# A nanobody against a DUF6894 domain

The target is a DUF6894 domain-containing protein from Chelatococcus.

Target sequence: MRYYFHLSTGREIVLDDCGLERSDLDEVRIEVMQAIEELRDENPFANWDGWRFDVTDATGSRLFSVFLTTPLH

Starting nanobody, numbered sequentially along the chain: QVQLQESGGGLVQAGGSLRLSCAASAAIFIFSTMGWYRQAPGKERAAAAAASRGGDTTAADSVKGRFTISRDNAKNTVYLQMNSLKPEDTAVYYCAAEREFIFPKTYWGQGTQVTVSS

Folding the sequences together gives this model.
Amino acid sequence: MRYYFHLSTGREIVLDDCGLERSDLDEVRIEVMQAIEELRDENPFANWDGWRFDVTDATGSRLFSVFLTTPLH
Amino acid sequence: QVQLQESGGGLVQAGGSLRLSCAASAAIFIFSTMGWYRQAPGKERAAAAAASRGGDTTAADSVKGRFTISRDNAKNTVYLQMNSLKPEDTAVYYCAAEREFIFPKTYWGQGTQVTVSS
Repeated sequence: MRYYFHLSTGREIVLDDCGLERSDLDEVRIEVMQAIEELRDENPFANWDGWRFDVTDATGSRLFSVFLTTPLH
Repeated sequence: QVQLQESGGGLVQAGGSLRLSCAASAAIFIFSTMGWYRQAPGKERAAAAAASRGGDTTAADSVKGRFTISRDNAKNTVYLQMNSLKPEDTAVYYCAAEREFIFPKTYWGQGTQVTVSS
């Protein structure tokens, strides 16, 4: 299934027009959490308030959302 | 701190073939155009081939028709199939991931040596 990784910054939306093929949604959830961890590690002083990934299918239906401020494990 | 891992380099005779592989972390792979660059002795690093997130590919004129890039999204791996190798293809080959949004950044592998003997 193709998943689309849109980013909302609170002031603008960066749309993913390519998407990526993955086998299931649980894999996608794990990958998004890893991406958030990496972004926060690379930018330790950034203010992520209001920043959010919106993951959709090809129709634009939202499958889940994660704020970049989410607690990491 | 290995975020991209190249493999498959080595010594091969002119006219031969090699397949390079580059495995990336999922976080890097899902946001990046993947590519291969090469640096011959005494030369600047130059682009060889790239594969976009959507699957479009490009290749430098010097390798067009001989090198094929492919992208396996399920394995977070990009490959470079190198055919009809020439001594001029001798270089260190680097995998690269170009994150296109969210603070754009390029990640580089450590490089793998390809040597083509005449």

All structures and effects on binding described here come from computation, not from laboratory measurement.

## The CDR1 and CDR3 loops

What does I30L/F101Y do to the starting nanobody?

Result: It is strongly favored by the calculation and becomes the running best. In CDR3, Tyr101 keeps phenylalanine's contact with target Val14, reaches Asp16 and hydrogen-bonds to the backbone of Phe5, plausibly through its added hydroxyl. In CDR1, Leu30 still touches target Glu31 but leaves Leu20. Binder Gln3 and Ser25 also gain hydrogen bonds, to target Glu42 and Glu38 respectively. Neither swap can be credited alone.

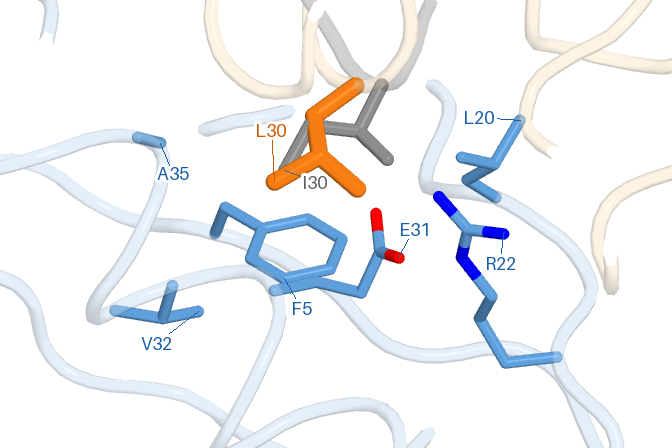
I30L, old side chain in gray and new in orange, with target residues including Leu20, Glu31 and Val32 in blue. In every panel, a dashed line is a polar contact in that particular model; some don't hold up in repeat predictions, and the text doesn't count them.

How does F29Q/F103R compare?

Result: It comes out far behind in the prediction, with no reliable binding arrangement. CDR1's Phe29 lay against target Leu20, and CDR3's Phe103 against Asn43, Trp48 and Trp51. Polar replacements probably suit these largely greasy surfaces poorly.

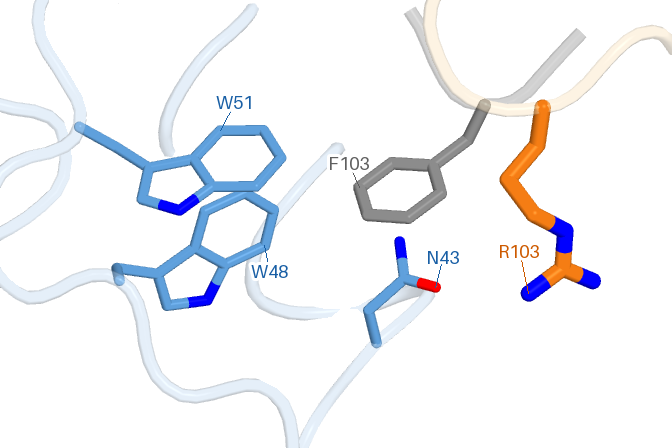
F103R, overlaid on the earlier design's pose, near target Asn43, Trp48 and Trp51.

What about Y101F/I102L, both in CDR3?

Result: The pair is expected to hurt badly, and the model cannot place the nanobody with confidence. Phe101 lacks the hydroxyl that could bond to the target backbone, while leucine branches differently from Ile102, which fitted against target Leu39 and Phe53. Either could matter.

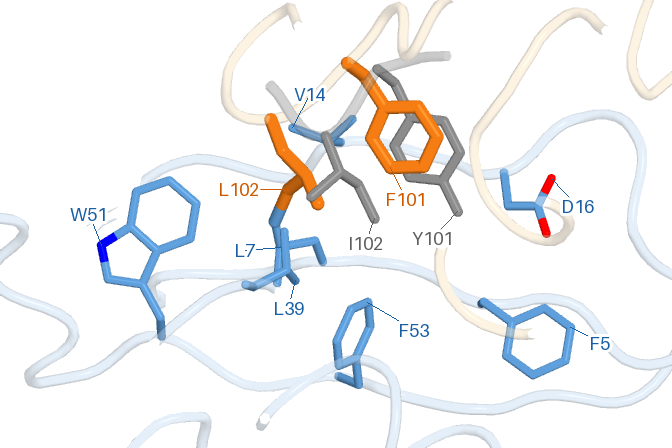
Y101F/I102L with target Phe5, Val14, Leu39 and Phe53.

What happens when R99H/Y107H puts two histidines in CDR3?

Result: The calculation strongly disfavors it and finds no dependable pose. Arg99 formed a salt bridge with target Glu42, and Tyr107 hydrogen-bonded to the same residue. Shorter and mostly uncharged, histidine is probably a poor stand-in for arginine.

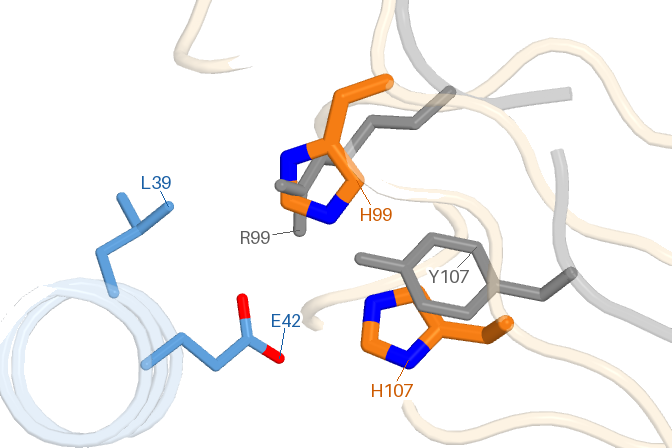
R99H/Y107H beside target Leu39 and Glu42.

How does S32N/Y101R fare?

Result: It falls far behind in the prediction, and its placement is uncertain. CDR1's Ser32 had no consistent target contact. Arg101 might seem a partner for target Asp16, but it gives up the ring that rested on Val14. That is a plausible cause, though Asn32 could also disturb its loop.

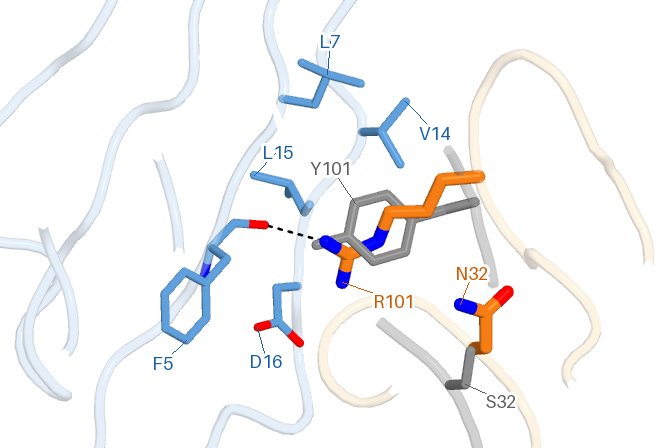
S32N/Y101R with target Phe5, Val14 and Asp16.

## Around the target's Glu38 and Glu42

What follows from A27T/I28H in CDR1?

Result: It is expected to hurt greatly, and no convincing complex emerges. Ala27 nestled against Ala35, Glu38 and Leu39 on the target helix, its backbone hydrogen-bonding to Glu38, which Ile28 only grazed. Branched threonine may crowd this spot, but histidine's share is unknown.

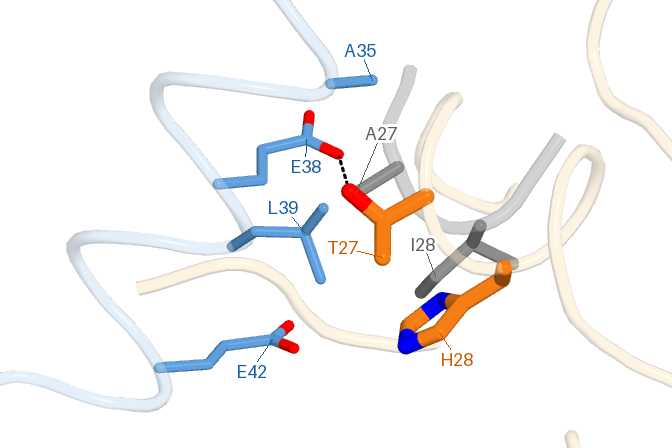
A27T/I28H alongside target Ala35, Glu38 and Leu39.

And I28K on its own?

Result: This swap is heavily disfavored by the calculation. Like isoleucine, Lys28 only brushes target Glu38, forming no salt bridge. Binder Ala26 loses contact with target Gln34 and Ala35, and binder Gln3 loses its bond to Glu42. Ile28 may therefore help by shaping the loop.

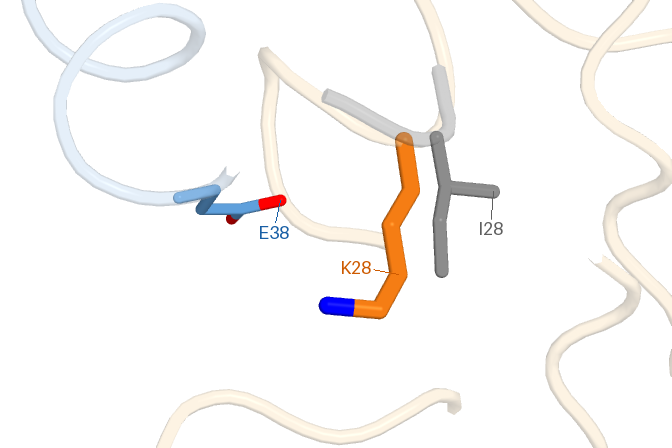
I28K next to target Glu38.

What does removing a CDR3 hydroxyl with Y107F do?

Result: It comes out ahead in the prediction and is carried forward. Tyr107's hydrogen bond to target Glu42 disappears, as does binder Gln3's, and Phe107 hardly reaches that residue. The contacts do not explain the gain, but these bonds appear dispensable.

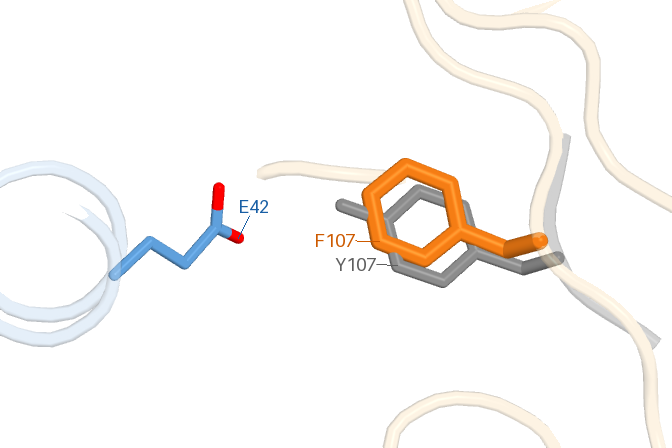
Y107F near target Glu42.

## Around the target's strands

What if Y101L replaces a ring with an aliphatic side chain?

Result: The swap is expected to hurt. Tyr101 bonded to the backbone of target Phe5 and, in the running best, touched Leu7, Val14 and Asp16. Leu101 keeps only Asp16, and CDR2's Arg53 loses a backbone hydrogen bond with target Arg2. Hydrophobicity alone seems insufficient without tyrosine's reach and hydroxyl.

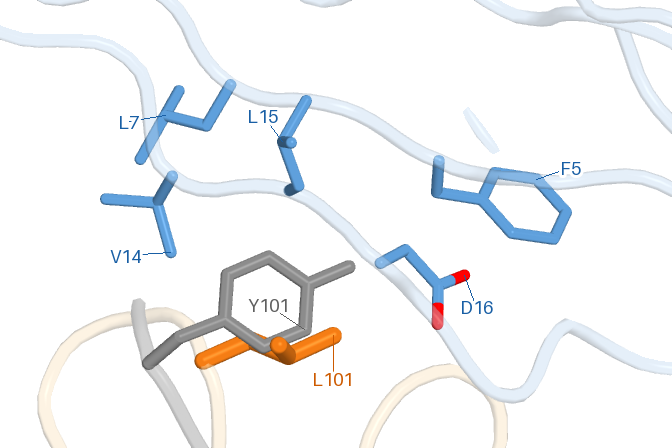
Y101L with target Phe5, Leu7, Val14 and Asp16.

How does the nanobody respond to F31G in CDR1?

Result: It lands far behind in the prediction. Phe31 sat against target Phe5 and Phe53, whereas Gly31 scarcely touches Leu39, and the nanobody adopts a different pose. The ring probably anchors the loop, which glycine may also loosen.

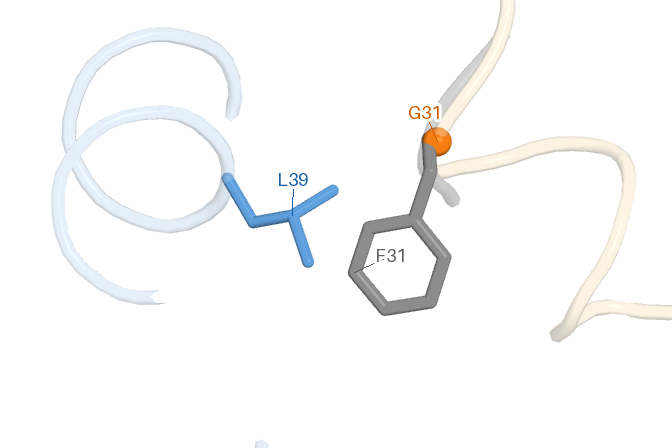
F31G near target Leu39, with the old binder overlaid on the new pose.

## The target helix and its hydrophobic neighbours

What comes of A27S/F103A?

Result: The calculation favors it, making it the running best. Ser27 keeps alanine's contacts and adds a hydrogen bond to target Glu38. Ala103 gives up the contacts with target Trp48 and Trp51, but binder Ile102 takes them over while leaving target Phe53. Binder Arg53 loses its bond with target Arg2. Either the new bond or the repacking could account for the gain.

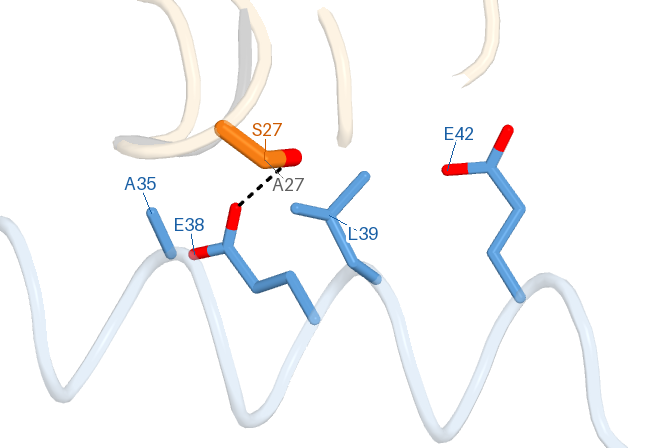
A27S with target Ala35, Glu38 and Leu39.

Where does R99N/Y101K stand?

Result: It is strongly disfavored by the calculation, which settles on no trustworthy pose. Neutral Asn99 cannot reproduce the salt bridge to target Glu42. Lys101 lacks the ring that covered target Leu7 and Val14 and the hydroxyl near the backbone of Phe5. The two effects cannot be separated.

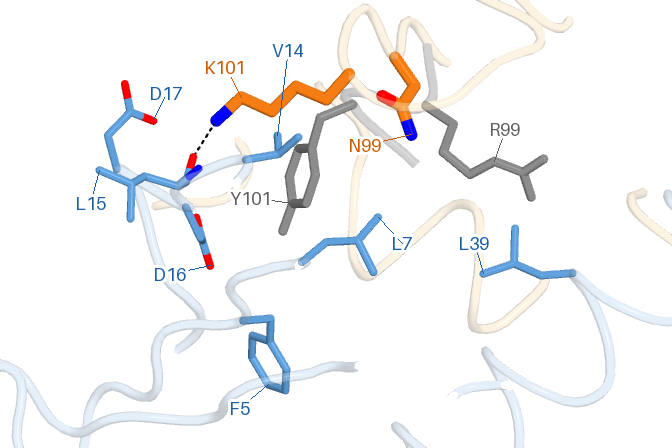
R99N/Y101K with target Phe5, Leu7, Val14 and Leu39.

What about a positive charge in CDR1, through S27R?

Result: It is expected to hurt considerably. Arg27 forms a salt bridge with target Glu38 but loses the backbone bond to it and the contact with Leu39. Binder Ser25 also lets go of Glu38, and binder Ala26 of target Gln34 and Ala35. Despite some new packing by binder Phe31 and Ile102, the long side chain seems to pry the loop from the helix.

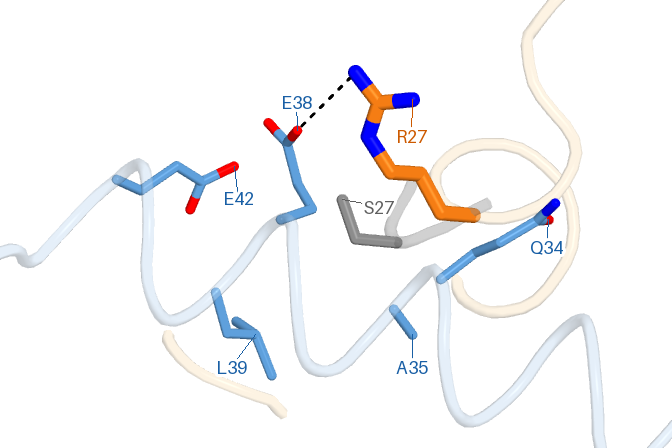
S27R beside target Ala35, Glu38 and Leu39.

How does A26E/Y101W do?

Result: The prediction puts it far behind. CDR1's Glu26 retains alanine's contacts but brings a negative charge close to target Glu31, which loses its hydrogen bond with framework Asn76 of the binder. Trp101 touches target Leu7, Val14 and Asp16 without bonding to the backbone of Phe5. Both the repulsion and the missing bond may contribute.

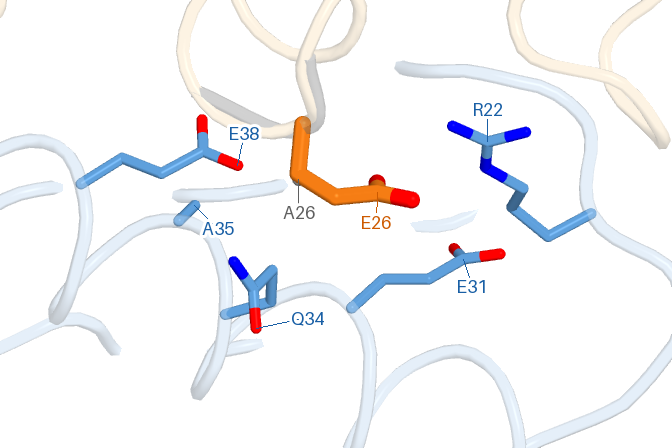
A26E with target Glu31, Gln34, Ala35 and Glu38.

What is the effect of I102A/F107K in CDR3?

Result: The calculation disfavors it by a wide margin and yields no credible placement. Ile102 contacted target Leu39, Leu7, Trp48 and Trp51, a hydrophobic cluster that alanine is probably too small to fill. Phe107 barely met target Glu42, and lysine's own effect is unknown.

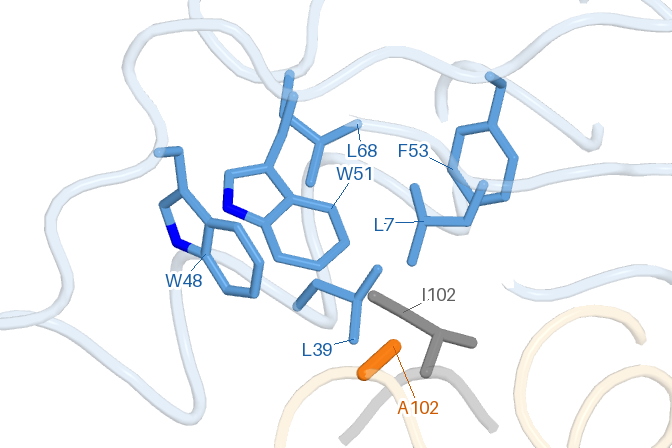
I102A among target Leu7, Leu39, Trp48 and Trp51.

What happens when S27A/F107Y restores two starting residues?

Result: It comes out behind in the prediction. Ala27 keeps the backbone bond to target Glu38 but loses the side-chain bond and the Leu39 contact. Tyr107 regains its hydrogen bond to target Glu42. The outcome fits the earlier preference for Phe107, so it does not establish serine's separate value.

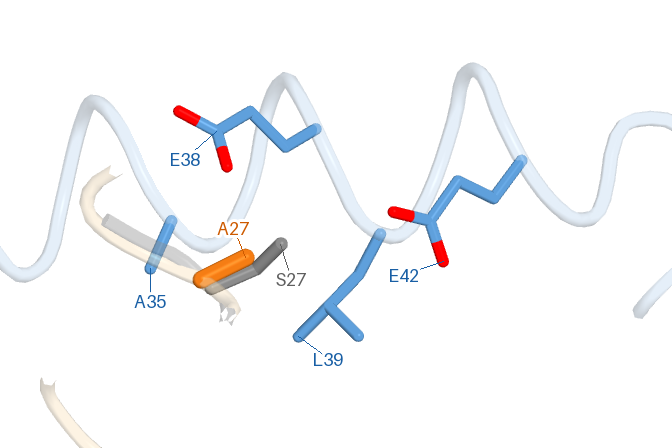
S27A with target Ala35, Glu38 and Leu39.

## What this target wants from a binder

The best design overall carries A27S/I30L/F101Y/F103A/Y107F. It comes out far ahead of the start in the prediction, with a confidently modelled interface.

Its sequence is: QVQLQESGGGLVQAGGSLRLSCAASASIFLFSTMGWYRQAPGKERAAAAAASRGGDTTAADSVKGRFTISRDNAKNTVYLQMNSLKPEDTAVYYCAAEREYIAPKTFWGQGTQVTVSS

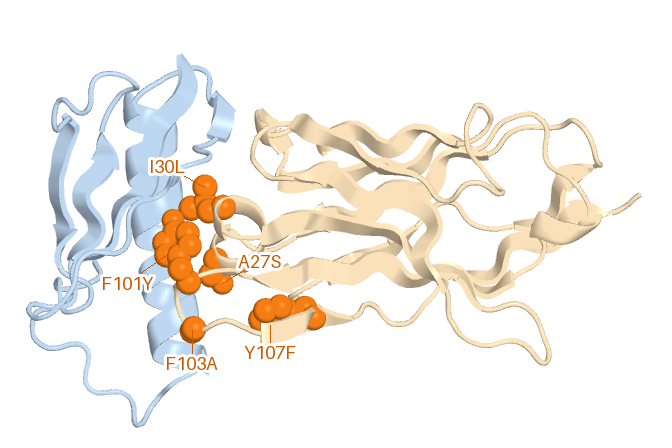
The whole final complex, target in pale blue and binder in pale orange, with side chains that differ from the start as orange spheres.

Along the target helix, the predictions favor small residues at binder positions 26 and 27, with Ser25, Ala26 and Ser27 all hydrogen-bonding to target Glu38. They also favor keeping binder Ile28, although it makes little contact.

On the hydrophobic surface, they favor an aromatic ring at binder position 31 against target Phe5 and Phe53. Tyrosine at 101 combines packing with a bond to the target backbone, and it is preferred to leucine in a direct comparison. Binder Ile102 fills the cluster around target Leu39 and the tryptophans, while Phe29 and Leu30 cover target Leu20 and Val32, respectively. Position 103 can be small, at least alongside Ser27, and 107 does better as phenylalanine than tyrosine.

The favored design retains salt bridges from binder Arg99 to target Glu42 and from binder Arg53 to target Asp16, plus framework hydrogen bonds from Asn73 and Asn76 to target Arg22. Of these, only Arg99 is varied, and never alone.

The predictions argue against glycine at binder position 31, arginine at 27 and lysine at 28. Paired swaps also cast doubt on an acid at 26, a positive charge at 101 and a smaller residue at 102. On this target, an extra salt bridge or hydrogen bond is not expected to pay if it costs a close fit.